Single replacements in a minibinder against an SRPBCC domain protein

The target, an SRPBCC domain-containing protein from Hyphomicrobiales: MSQQDWGRQDWRLNSETEIVVDVPVARLWAALTDAEEAQRYFMGARVTTGDVGEAYRVERGDGWRVSGIVLVKDAPHRLRVTWGIKAPAGVAMPNCEVEYRVEPADALQVVVQSKLTIREYIDGPLPPHLADAGRSGWAMIARNLKAYLG

The starting binder: MMEEFKREAIEILREIIEIIDRRGGAEALEEIKELLRELRELIKRHGGDDIRVQMLFFHVRVLEVYFYLKGAKANFEAVKEVLRIMIKELE

Computed backbone of the complex, before any changes:
């Protein structure tokens, strides 16, 4: 499926996180999309990634979860999902969108490397400290993923 | 060590519950926001990659955004239930 104009004109880039890992793109992609592997870096949560139009879920046993829909899945390079955090008792954040982009990064061709870019898009501006908190959260996940993959 | 962090974090979380009970959430909204900011700063100072610290960071952000958008219209009884769960996860 091509990238239709799924994005709304008022979506704003809230944060962009980049890491480089010493694995091929296919390995990094598998780590992002496989439910069993995600538990190792995504704070113990299980991640379910369907096909385009199907569910994207991040689930823990404590009632906190992410519910979303897969908007783009161009394996092994691009995954874009809606991202709705649900807390227990019906407390929820508004949905946002998250995009993972996976690319080769082995410029010297001595060690196989891939680059992951994580972009979070929100509907409208947030106060700076809440925007910074979002960036910090994705940086934590990215650090965990890098440590997991080696 | 985690024990002092847990104690301090739980104290802040309980204080939020208490002021909601004592004053009503809408009346105490700005103080609730300030306590959440203090908790975020505590988490930031503690740092580290411990899963409980990371989860608390995410939960605090969710509540901060929730209050930013809902303000006095927040469901304060639901917020208290979330806070109790956050405390349980730290204990």
């Amino acid at each position: 499926m091509s990238q239709q104009d799924w994005g709304r004109q008022d979506w704003r880039l809230n944060s962009e996180t980049e890491i480089v890992v010493d694995v091929p793109v296919a390995r990094l992609w598998a780590a992002l999309t496989d439910a069993e592997e995600a538990q190792r870096y995504f704070m113990g949560a299980r991640v379910t990634t369907g096909d385009v139009g199907e569910a994207y879920r991040v689930e823990r046993g404590d009632g906190w979860r992410v519910s979303g829909i897969v908007l783009v899945k161009d394996a092994p390079h691009r995954l874009r999902v809606t991202w709705g955090i649900k807390a227990p008792a019906g407390v929820a954040m508004p949905n946002c969108e998250v995009e993972y982009r996976v690319e080769p990064a082995d410029a010297l061709q001595v060690v196989v490397q891939s680059k992951l870019t994580i972009r979070e898009y929100i509907d409208g501006p947030l106060p700076p400290h809440l925007a910074d908190a979002g960036r910090s959260g994705w940086a934590m996940i990215a650090r965990n993923l890098k440590a997991y993959l080696g | 060590m985690m024990e002092e962090f847990k104690r301090e974090a739980i104290e802040i979380l309980r204080e939020i519950i208490e002021i909601i009970d004592r004053r009503g959430g809408a009346e105490a909204l700005e103080e609730i926001k300030e306590l959440l900011r203090e908790l975020r700063e505590l988490i930031k100072r503690h740092g580290g990659d411990d899963i409980r610290v990371q989860m608390l960071f995410f939960h605090v952000r969710v509540l901060e955004v929730y209050f930013y958008l809902k303000g006095a219209k927040a469901n304060f009884e639901a917020v208290k239930e979330v806070l109790r769960i956050m405390i349980k996860e730290l204990e």

The binder lay across the target mainly with its third helix, helped by its fourth. The site included a helical stretch of the target from Leu130 to Asn144, strand residues such as Arg60, Trp64 and Met93, and loop residues such as Met43 and Ala89. All structures and outcomes here came from computer prediction, not from experiments. Each round compared one replacement with the parent, meaning the best design up to that point.

Round 1. In the presence of E64F, predicted binding appeared greatly diminished. The binder's Glu64, in helix 3, had rested against the target's Leu130. An aromatic ring might seem a natural partner for leucine, but the variant could not be docked reliably, leaving no contacts to interpret.

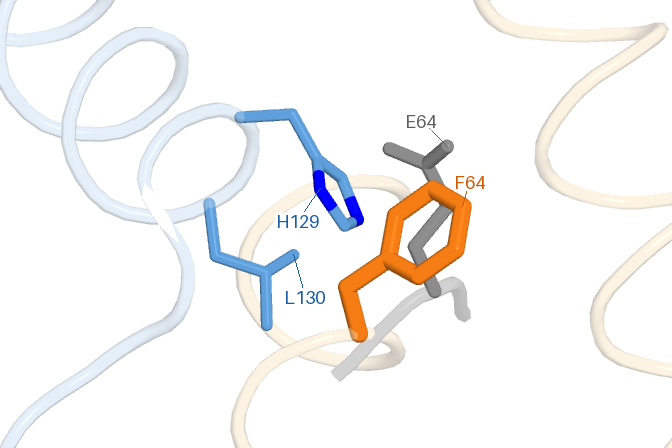
E64F near the target's His129 and Leu130, with the old side chain gray, the new one orange and target residues blue. Only one of the repeated predictions is pictured each time, with dashes for its possible hydrogen bonds; the text follows the consensus of the predictions, so the two can differ.

Round 2. The L63R variant was predicted to bind far worse. Leu63, in helix 3, had only grazed the target's Val91, and the variant had no trustworthy placement. The arginine may have put a charge somewhere greasy or disturbed the binder's own packing.

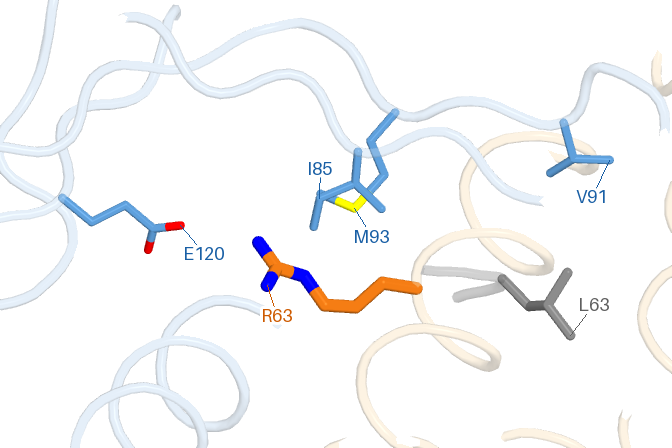
L63R laid onto the earlier design's pose, with the target's Ile85, Val91, Met93 and Glu120.

Round 3. Introducing I51E left the predicted affinity about where it was. Like the isoleucine, the glutamate in helix 3 touched the target's Met43, and it added a salt bridge to the target's Arg60. The cost of pulling charges out of water may have cancelled that gain.

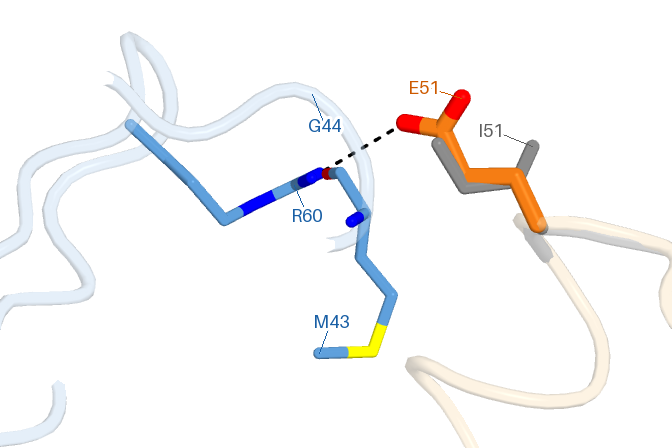
I51E beside the target's Met43, Gly44 and Arg60.

Round 4. With E64L included, the binder was expected to underperform the parent by a wide margin. Replacing the glutamate beside the target's Leu130 again left no dependable model of the complex. Leucine is smaller than phenylalanine, so ring bulk alone seemed an unlikely explanation.

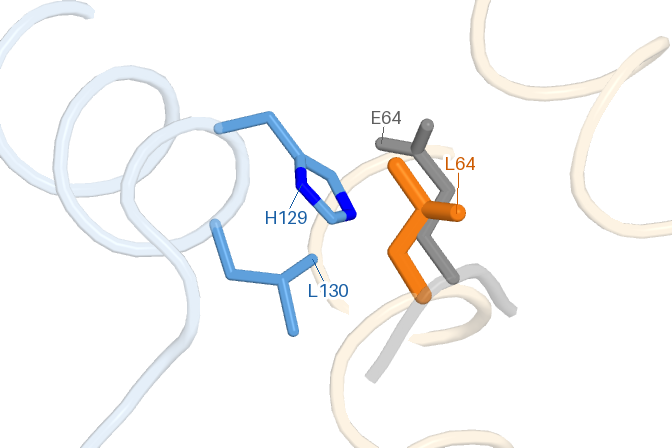
E64L with the target's His129 and Leu130.

Round 5. M55Q was worth a look, and it did not move predicted binding. Met55, in helix 3, had leaned on the target's Met43 and Arg60. Glutamine kept the Arg60 contact and hydrogen-bonded to the Met43 backbone, apparently an even trade of greasy contact for polar.

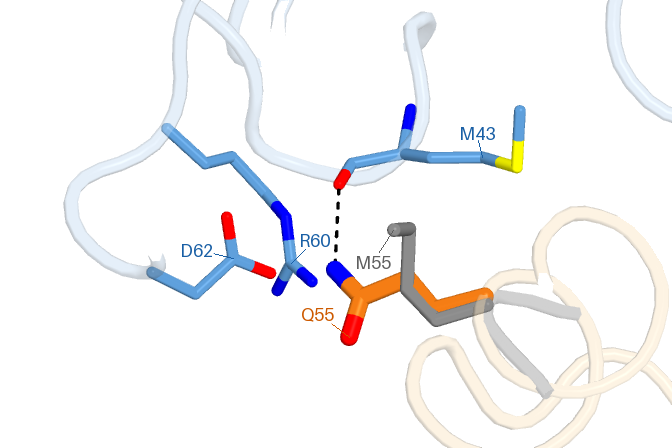
M55Q among the target's Met43, Arg60 and Asp62.

Round 6. In the presence of A78G, modelled binding appeared unaffected. Losing this helix 4 methyl group reduced the contact with the target's Ala89 to a light touch. Meanwhile, the binder's Asn75 gained a hydrogen bond to that residue's backbone and its Val65 reached the target's Leu130, perhaps compensating.

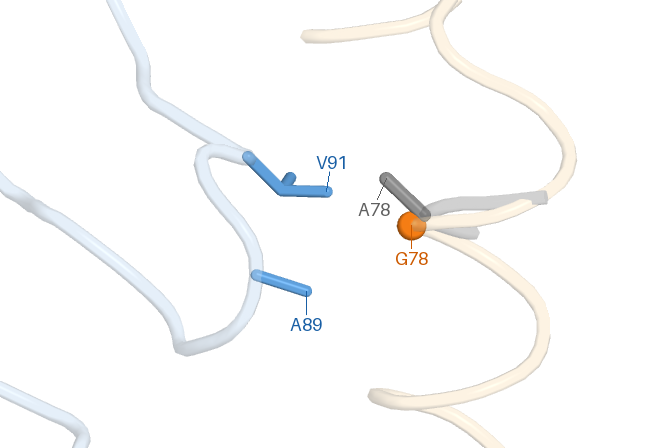
A78G next to the target's Ala89 and Val91.

Round 7. The L69Y variant was predicted to bind better, and it became the parent. Leu69, in helix 3, had touched the target's Pro94. Tyrosine kept that contact and also reached the target's Leu126, so the longer, flat side chain probably helped by covering more nonpolar surface. The binder's Glu89 also came into contact with the target's Asp62.

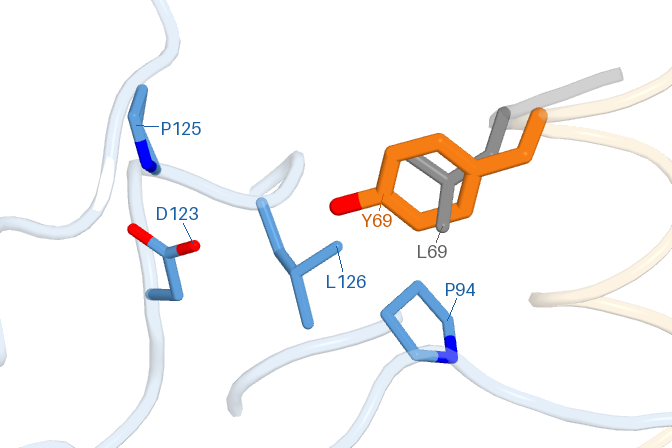
L69Y with the target's Pro94, Asp123, Pro125 and Leu126.

Round 8. Introducing M55K kept the predicted affinity level with the new parent's. Lysine held on to the target's Met43 and Arg60, despite sharing the arginine's charge, but lost the methionine's contact with the target's Trp64. The binder's Val62 and Val82 picked up that tryptophan, which may have offset the loss.

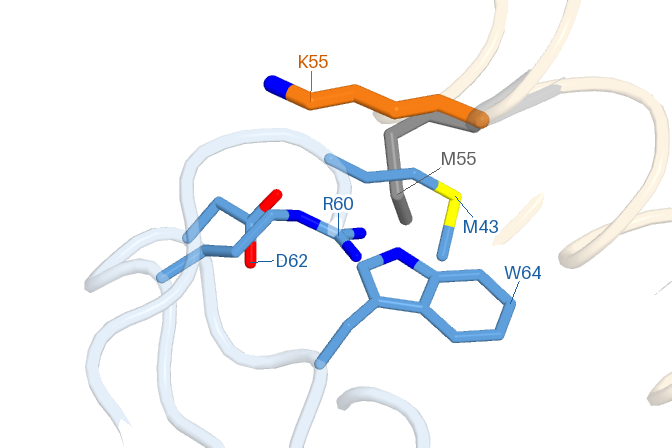
M55K near the target's Met43, Arg60, Asp62 and Trp64.

Round 9. With E81Q included, the binder was expected to track the parent closely. Both glutamate and glutamine at this helix 4 position lay against the target's Ala89, suggesting that the charge contributed little.

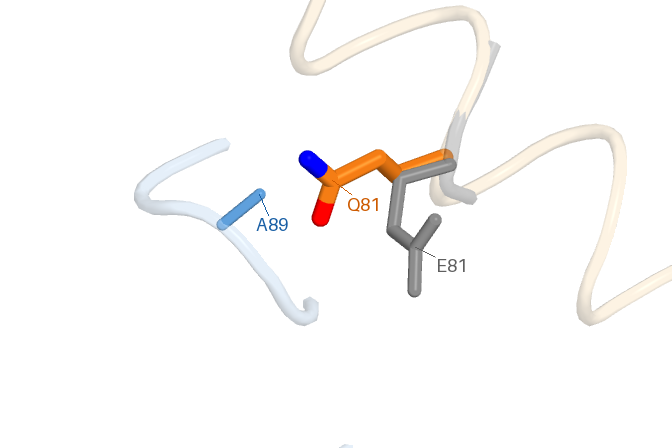
E81Q beside the target's Ala89.

Round 10. E64T, when examined, impaired predicted binding. Threonine still touched the target's Leu130. Elsewhere, the binder's Arg61 lost the target's Gly134, while its Val62 gained the target's Val91 and Ala92. These contacts did not explain the preference for glutamate, but all three replacements here had removed a negative charge, which may have mattered.

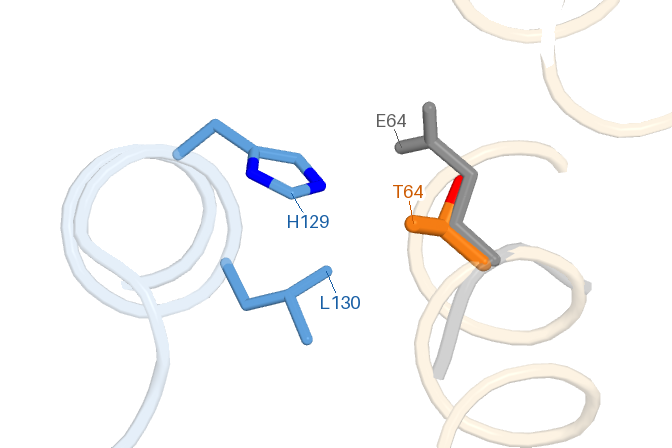
E64T alongside the target's His129 and Leu130.

Round 11. In the presence of F58L, computed binding appeared unchanged. Phe58, in helix 3, had spanned the target's Met43, Trp64, Gly137 and Ile141, whereas leucine reached only Met43. The binder's Val62 and Val82 gained contact with the tryptophan as its Met55 lost it, so neighbours may have partly filled in.

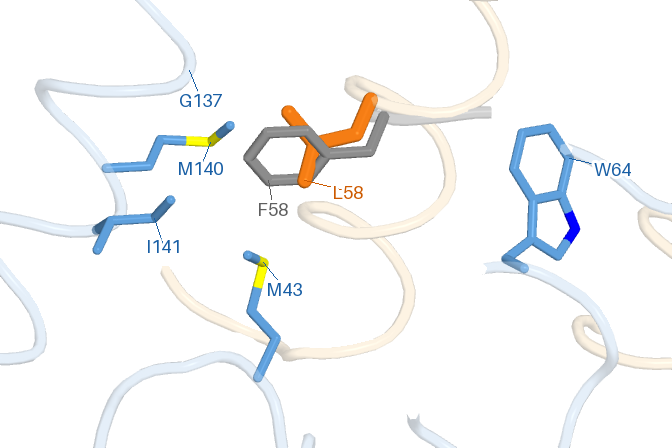
F58L among the target's Met43, Trp64, Gly137, Met140 and Ile141.

Round 12. The H59Y variant was predicted to bind better and took over as the parent, retaining L69Y. In the previous parent, His59 of helix 3 had simply rested on the target's Trp64. Tyrosine contacted the target's Asp62, Trp64, Ala87 and Pro88, and hydrogen-bonded to Asp62 and the Trp64 backbone. The binder's Val62 also gained the target's Ile85 and Ala92. A larger ring with a polar tip presumably suited this mixed surface, enough to outweigh losing the salt bridge from the binder's Asp49 to the target's Arg143, along with some Met55 packing.

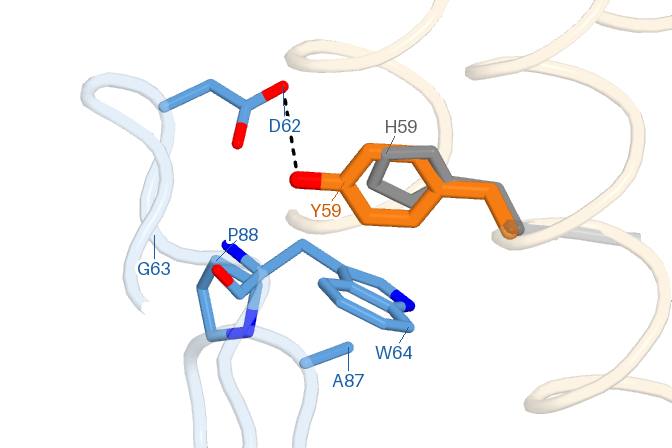
H59Y with the target's Asp62, Gly63, Trp64, Ala87 and Pro88.

Round 13. Introducing I51V preserved the predicted affinity. Valine still met the target's Met43, so isoleucine's extra carbon seemed dispensable.

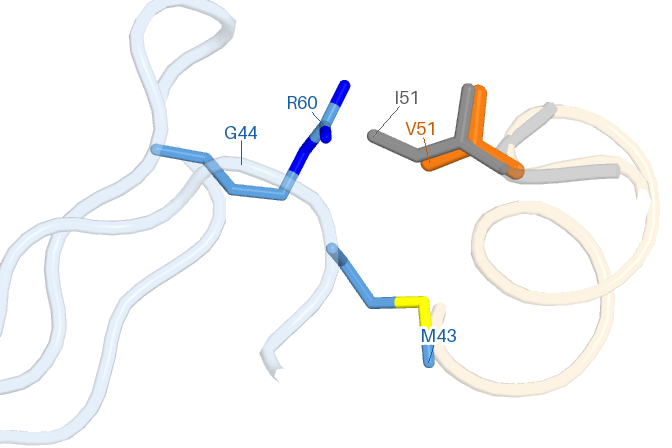
I51V near the target's Met43, Gly44 and Arg60.

Round 14. With E89D included, the binder was expected to match the parent. The shorter acid in helix 4 kept both the salt bridge to the target's Arg60 and the like-charge contact with the target's Asp62. The binder's Met55 regained the target's Met43 and Trp64, while its Tyr59 lost the target's Pro88.

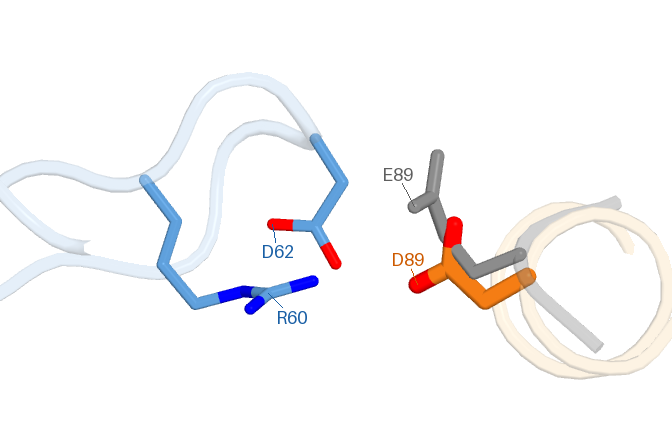
E89D beside the target's Arg60 and Asp62.

Round 15. F58V, on inspection, did not shift predicted binding. Valine kept the target's Met43 and Trp64 but fell short of Gly137 and Ile141. As with leucine, the ring's extra reach appeared unnecessary.

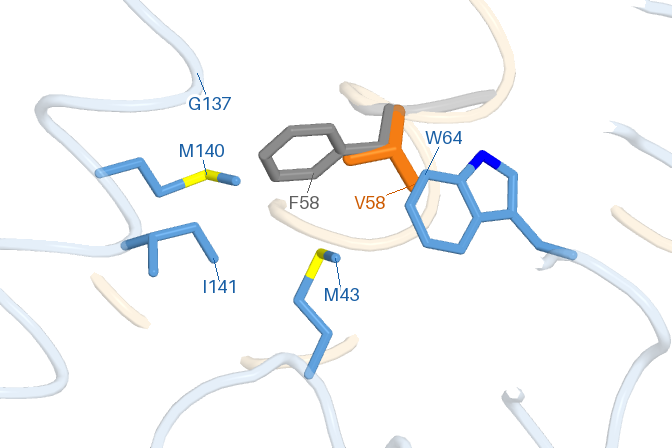
F58V with the target's Met43, Trp64, Gly137, Met140 and Ile141.

Round 16. In the presence of Q54W, predicted binding appeared diminished. Gln54, in helix 3, had touched the target's Met140 and hydrogen-bonded to its Asn144. Tryptophan kept only the Met140 contact. The binder's Lys44 gained a salt bridge to the target's Asp132, and its Tyr59 a hydrogen bond to the target's Asp62 backbone, but these apparently could not make up for the lost bond or the added bulk.

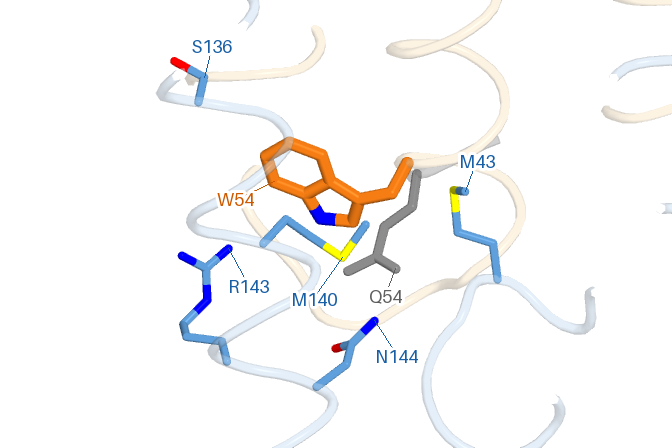
Q54W among the target's Met43, Ser136, Met140, Arg143 and Asn144.

The best design overall was H59Y/L69Y, with a confidently modelled interface and far better predicted binding than the start. Its sequence: MMEEFKREAIEILREIIEIIDRRGGAEALEEIKELLRELRELIKRHGGDDIRVQMLFFYVRVLEVYFYYKGAKANFEAVKEVLRIMIKELE

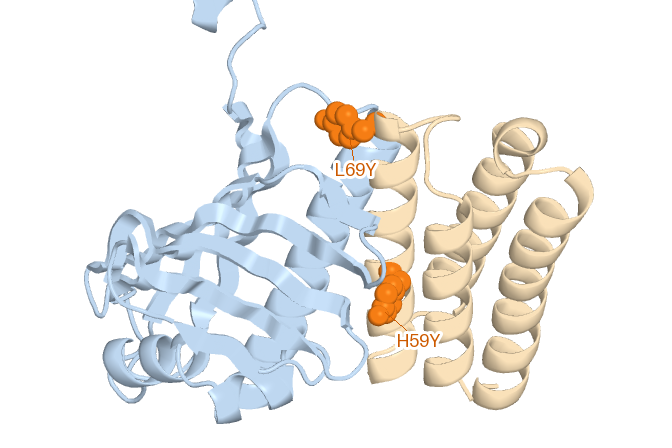
The final complex, with the target pale blue, the binder pale orange and the side chains that differ from the start as orange spheres.

Against this target, the predictions favored a largely nonpolar helix 3 face with a few well-placed polar groups. Tyrosine suited binder position 59, pairing ring contact with hydrogen bonds around the target's Asp62 and Trp64, and position 69, bridging the target's Pro94 and Leu126. The binder's Phe57, Val62, Val65, Tyr66, Tyr68 and Val82 supplied further packing, and its Arg61 paired with the target's Glu120, though none of these was tested.

The predictions also favored keeping the binder's Gln54 for the target's Asn144, along with its Leu63 and Glu64. Binder positions 51, 55, 78, 81 and 89 tolerated the replacements tried, and 58 accepted smaller hydrophobic residues. The changes to avoid were tryptophan at 54, arginine at 63, and threonine or, especially, leucine or phenylalanine at 64.